# Designing a minibinder against a SpoIIAA-like protein

The target is a SpoIIAA-like protein from Boseongicola: MFTLDCDAGGFVRLNIGGKIDEAEMKAGLEEFLKIVQAADKTDFLYTIKDFEFPALQAIAVEFGYLPRLFASLPKIGKVAVVADQVWLRKAADIEGMLIPGLTIETFPPDAEDDAKAWLTGTA

The starting minibinder: QTVVEKLMEAYERYIDETIEELFEAMADVVLDEIRERLSEDEDGDEDEEELRFAAFAIVFGPFPFYAQ

Every structure and binding effect here is a computational prediction, not an experimental measurement.

1. What does I58V/F60Y do in the binder's third helix? Computed binding stays about the same. Neither version settles into a reliable position on the target, so there are no contacts to compare. The starting design remains the running best.

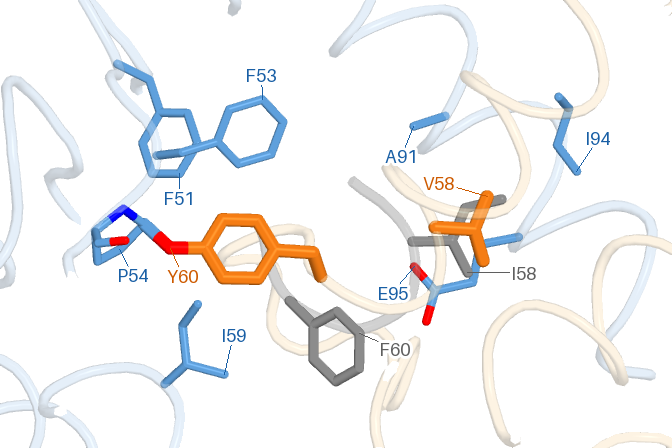
I58V/F60Y near target F53, I59 and I94, with old side chains gray, new ones orange and target residues blue. The close-ups each come from a single predicted structure, whose polar contacts are dashed; a bond that most other predictions lack is treated as absent in the text.

2. How about M8S/E50P, in the first and third helices? Again, predicted binding hardly moves. With a smaller side chain at one site and a rigid proline at the other, the binder's placement stays uncertain, and the pair is dropped.

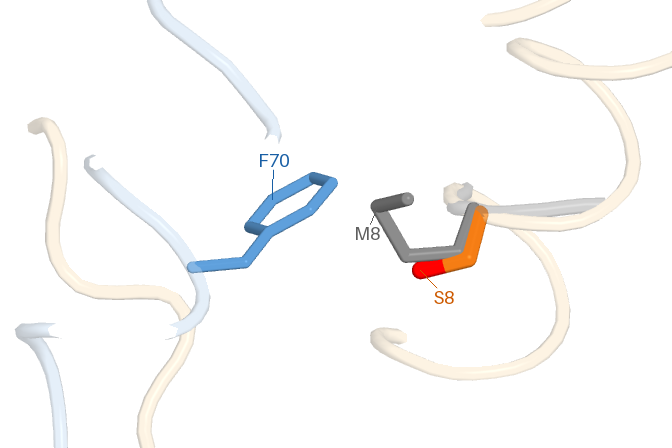
M8S beside target F70.

3. What if polar glutamines enter through A57Q/F63Q? The prediction is essentially unchanged. Neither the helix position nor the loop position has dependable contacts before or after, and the starting design stands.

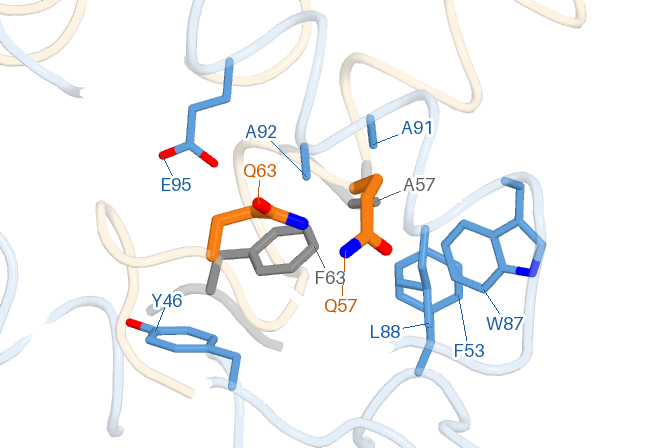
A57Q/F63Q near target Y46, W87 and L88.

4. Does R37K/P64H make a difference? Computed binding holds level. The second helix keeps its positive charge and the final loop loses a proline, but no trustworthy complex emerges. Neither mutation is kept.

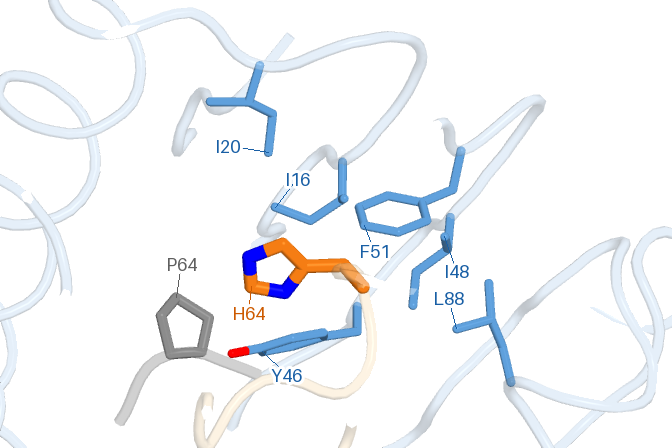
P64H near target I16, I48 and F51, with the old binder overlaid on the new pose.

5. Where does Y11M/V59H/Y66T/Q68V lead? This design is predicted to bind more weakly and is discarded. It removes two of the binder's tyrosines, but without a credible placement, contacts cannot explain the decline.

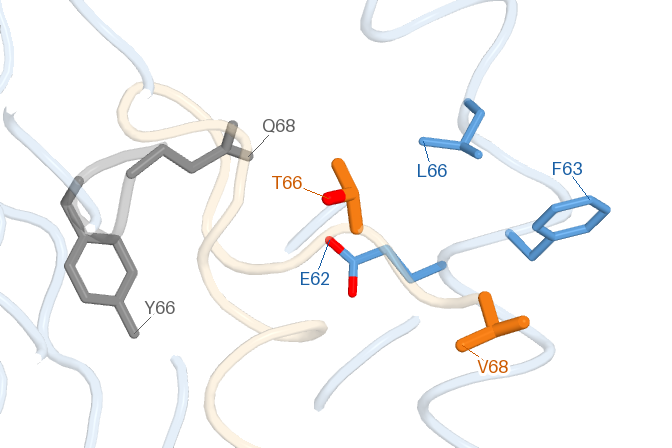
Y66T/Q68V near target E62, F63 and L66, with the old binder overlaid on the new pose.

6. What happens with F60A alone, in the third helix? Computed binding goes up. The binder now docks convincingly, with its A60 against target I59. Since tyrosine here did not help in trial 1, a reasonable inference is that an aromatic ring is too bulky and alanine lets the surfaces meet. This becomes the running best.

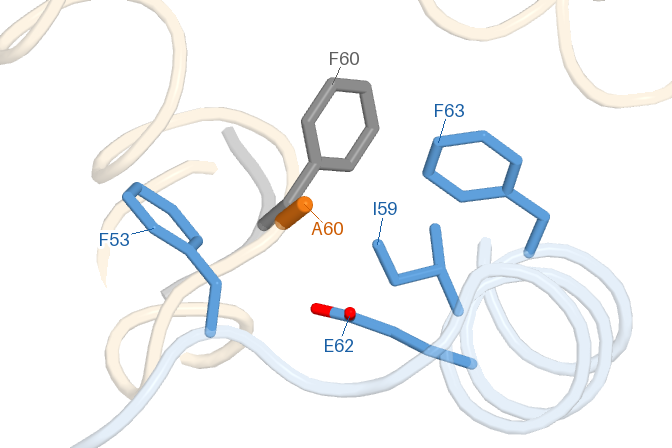
F60A near target F53, I59, E62 and F63.

7. How does the running best respond to Y11A/I34K? It is predicted to bind far more weakly, and the reliable docking disappears. In the first helix, binder Y11 had hydrogen-bonded to the backbone of target F63 while packing against target F63, L66 and P67. In the second, binder I34 had rested on target I94 and L98. Losing the ring and putting a charge on a hydrophobic patch could each be costly, and this discarded pair cannot separate them.

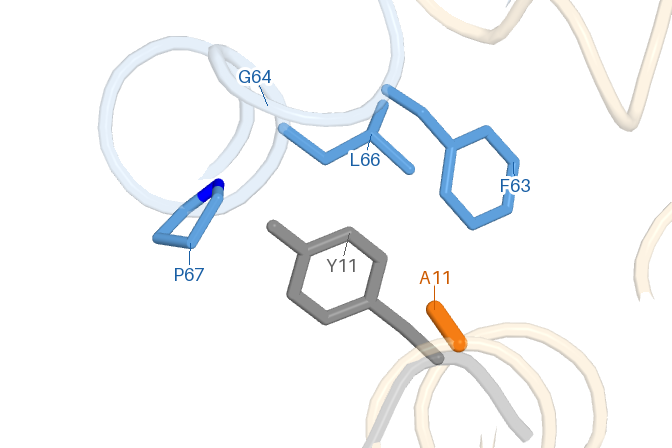
Y11A near target F63, L66 and P67.

8. What comes of replacing two phenylalanines with F53M/F63G? The design is predicted to bind more tightly. In the third helix, binder M53 keeps the contact with target W87 but gives up target F53. In the loop, packing against target I48, L88 and A92 gives way to a backbone hydrogen bond from binder G63 to target Y46. Binder R37 also leaves target M97. Less bulk may let the loop settle better, though neither mutation is tested alone. Both are carried forward.

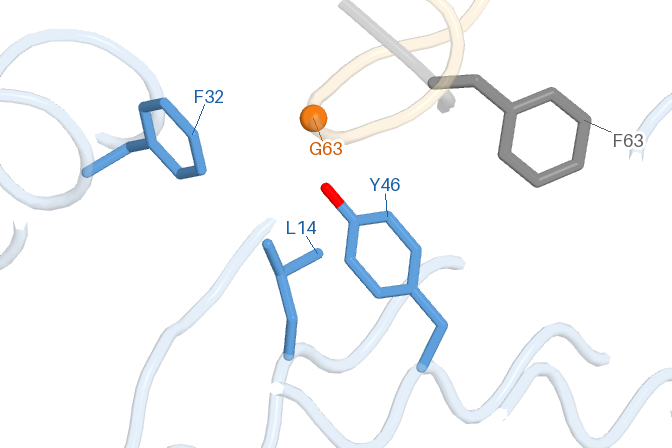
F63G near target L14, F32 and Y46, with the old binder overlaid on the new pose.

9. What about G61A/F65N in the same loop? Computed binding barely changes. Binder position 61 goes from grazing target E62 to packing on target F51, and position 65 trades packing on target E95 for a backbone hydrogen bond to it. Further contacts appear, including binder I58 with target A91, yet they bring no net gain and the running best stands.

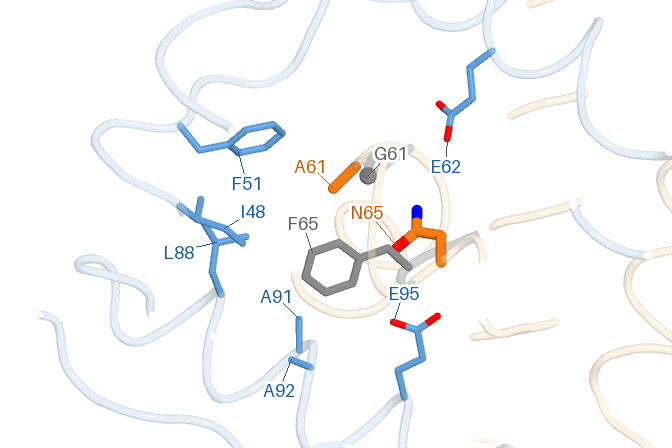
G61A/F65N near target F51, E62 and E95.

10. How does the second helix take I19M/E33R? Computed binding goes down. Binder M19 keeps isoleucine's contacts with target A60 and F63 and also reaches target L56. Binder position 33 reverses its charge but stays on target L98, which binder R37 no longer touches. The final loop gains contacts as well, so lost packing is not an obvious explanation. The pair is set aside.

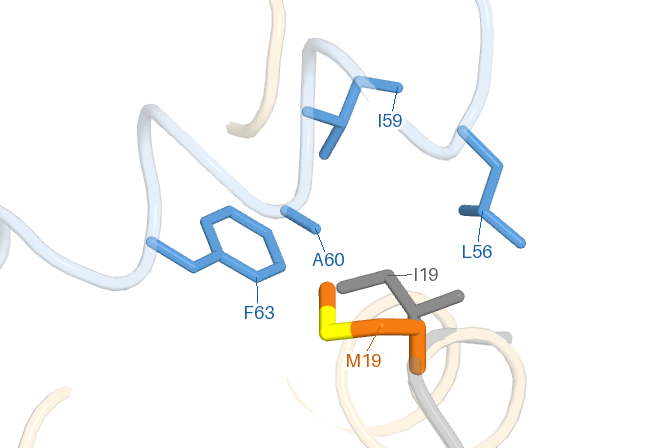
I19M near target L56, I59, A60 and F63.

11. What does Y66V do in the final loop? Predicted binding is about the same. The tyrosine lay against target E62 and L69, whereas valine only brushes target E95, and binder F65 loses its own contact with that glutamate. These loop contacts seem to contribute little, but the running best keeps its tyrosine.

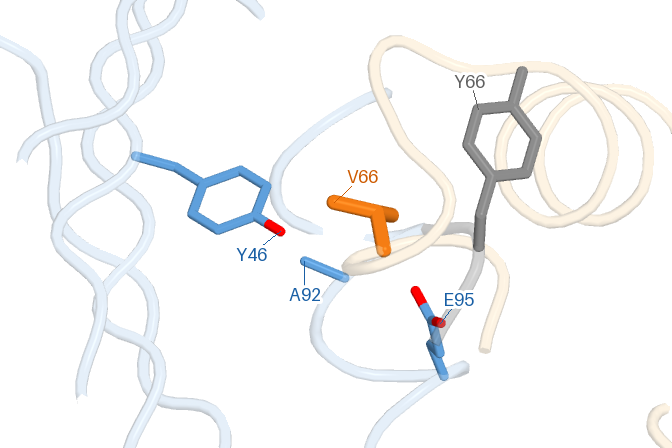
Y66V near target Y46, A92 and E95, with the old binder overlaid on the new pose.

12. What is the effect of M8K/I19T/R37K/P64N? Together they are predicted to make the design bind more tightly. Binder K8 lies on target F70 as methionine did, presumably through its hydrocarbon stem. Binder T19 keeps target A60 and F63 and adds I59; set beside trial 10, this hints that a compact side chain suits the spot. Yet binder K37 gives up arginine's hydrogen bonds to the backbone of target M97 and L98, and binder N64 leaves target Y46 and V79 to skim E62 and E95. No single mutation can be credited, and all four join the running best.

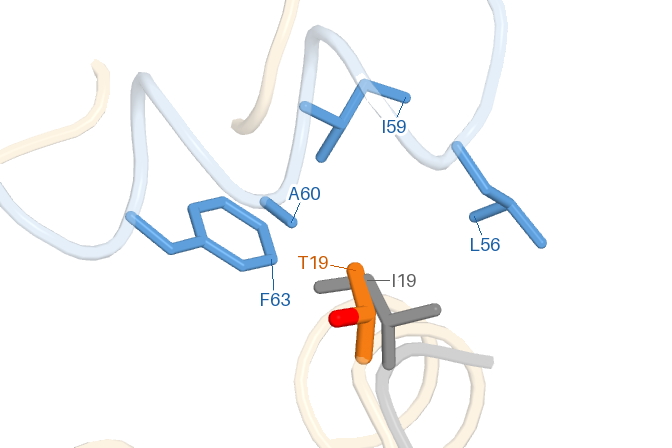
I19T near target L56, I59, A60 and F63.

13. What follows from adding aromatic rings with V3W/L38Y? Computed binding goes down. In the first helix, binder W3 keeps valine's contact with target L98, hydrogen-bonds to its backbone and reaches target I99. However, neighboring binder V4 loses target L73 and I99, while loop residue Y38 keeps only target M97 of leucine's partners, losing I94. The rings may displace packing that already works, and both are rejected.

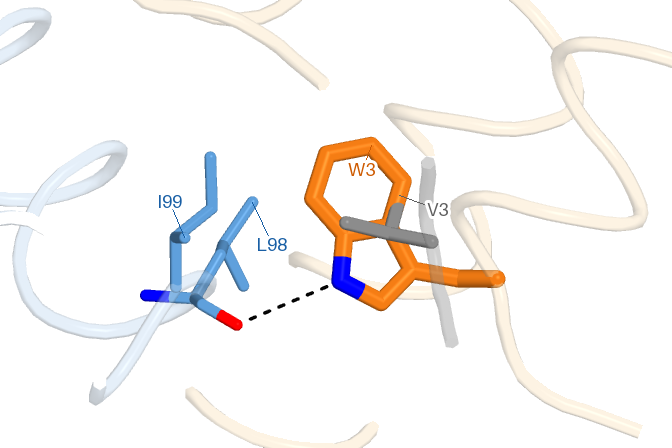
V3W beside target L98 and I99.

14. How does E20K/L22R/I34L/Q68I fare? It is predicted to bind more weakly and is dropped. In the second helix, binder K20 moves closer to target L56, R22 stays on target F63, and L34 adds target L98 to I94. At the binder's tip, I68 loses glutamine's packing on target L69 and F70 and scarcely reaches L73 and E95. That loss could matter, as could the new charge against the ring of target F63.

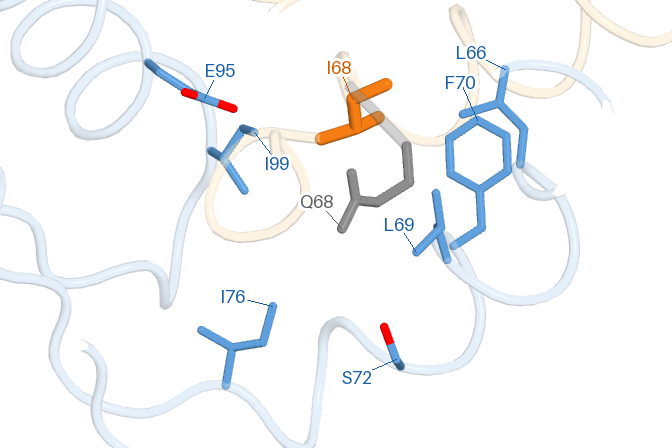
Q68I near target L69, F70 and E95.

15. What does I58Y/Q68E bring? Computed binding goes down here too. In the third helix, binder Y58 keeps target E95 but exchanges I94 for I99. Binder E68 leaves target L69 and F70 for a faint touch on Y46. Both this trial and trial 14 lose that packing at the tip, but companion mutations leave the cause uncertain. The running best is unchanged.

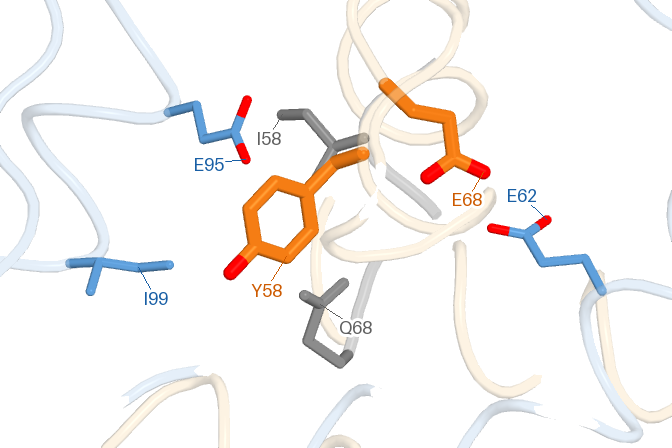
I58Y/Q68E near target E62, E95 and I99, with the old binder overlaid on the new pose.

16. What happens with F23L/F56R, in the second and third helices? The design is predicted to bind more tightly. Both phenylalanines had touched target F53. Binder L23 now meets only target F63, while binder R56 stays on target F53, where its charge could interact favorably with the ring. Binder A60 leaves that ring too, and binder E20 and I58 gain target L56 and A91, respectively. Relief of crowding is a plausible reading, and the pair is kept.

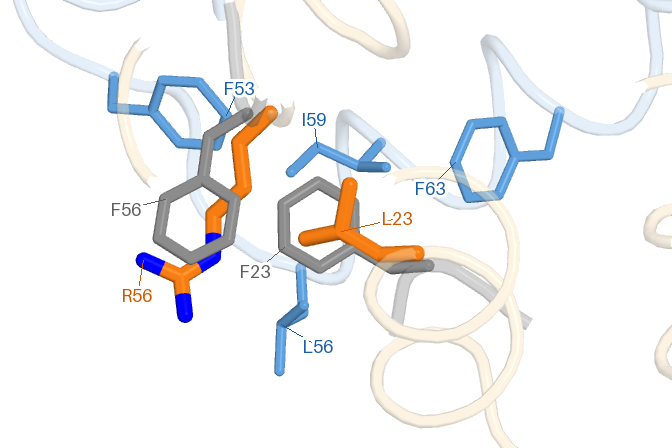
F23L/F56R near target F53, L56, I59 and F63.

17. What does D43I/E46M do in the acidic loop before the third helix? Computed binding goes up. Neither original residue had a lasting target contact, and binder I43 still has none. Binder M46, however, lies along target K90, and binder E42 gains target M97. Methionine may suit the lysine's hydrocarbon stem, although the loss of negative charge could also contribute. Both enter the running best.

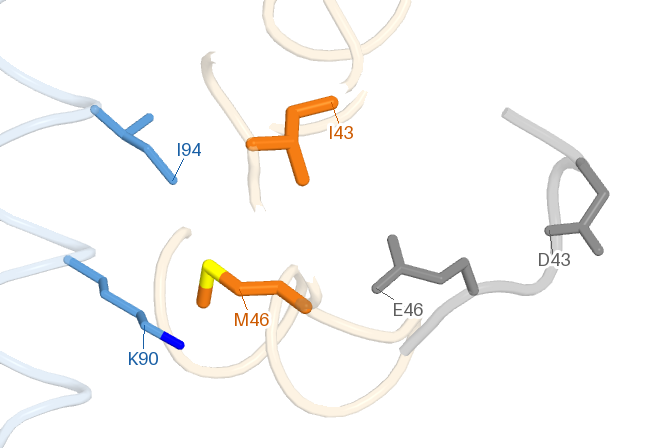
D43I/E46M near target K90 and I94, with the old binder overlaid on the new pose.

18. And V3I/L22Y/R56N/F65M? The result is predicted to bind more weakly. Binder I3 adds target I99 to L98, while binder V4 loses I99, as in trial 13. Binder Y22 and N56 stay on target F63 and F53, respectively, and binder position 65 moves from target E95 to I76. Binder M26 also loses target L66, and binder I58 loses target A91. Larger residues at 3 and 22 may disturb their neighbors, but the cause is not isolated, and the set is discarded.

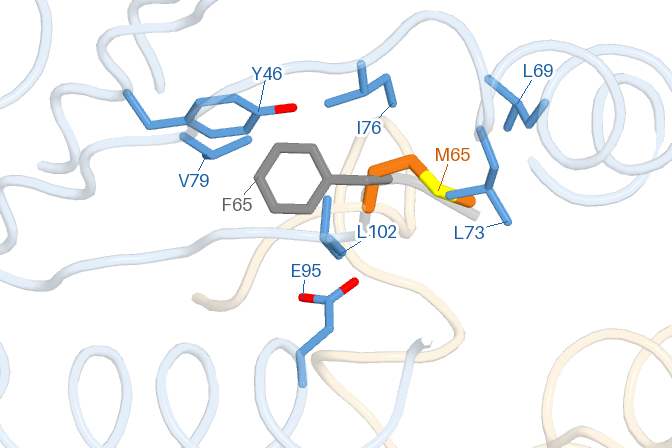
F65M near target L69, I76 and E95.

The overall best is the design from trial 17, predicted to bind far more tightly than the start: QTVVEKLKEAYERYIDETTEELLEAMADVVLDEIREKLSEDEIGDMDEEELRMAARAIVAGPGNFYAQ

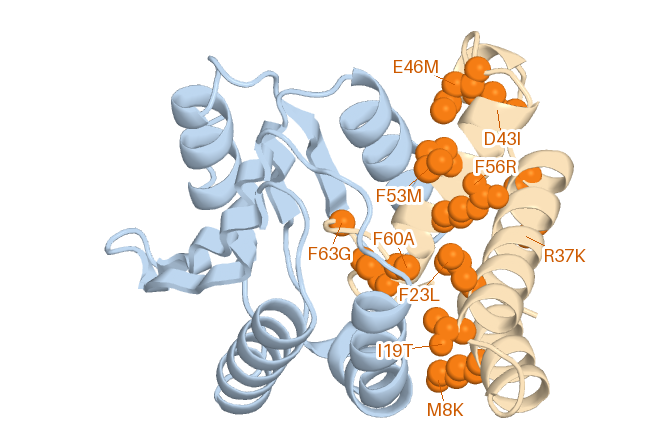
The whole final complex, with the target pale blue, the binder pale orange and side chains that differ from the start as orange spheres.

So what does this target want? The predictions favor broad, mostly hydrophobic coverage of its helices. Binder Y11 supplies a ring against target L66, P67 and F70 and a hydrogen bond to the backbone of target F63. Binder V4, L7 and K8 also cover target F70, while compact T19 and aliphatic L22 and L23 gather around target F63. Nonpolar binder V3, I34, L38 and I58 cover the target patch formed by I94, M97 and L98.

Elsewhere, binder M53 and A57 meet target W87, binder R56 lies on target F53, and binder P62 nestles among target I16, I48, F51 and L88. Target K90 takes both a salt bridge from binder D45 and packing from binder M46.

The clearest single preference is for a small residue at binder position 60. Less certainly, because the mutations came in groups, the predictions favor replacing the phenylalanines at binder positions 23, 53, 56 and 63, keeping Q68, and avoiding extra bulk at 3, 22, 38 and 58. Above all, they warn against removing binder Y11 while placing a charge at 34.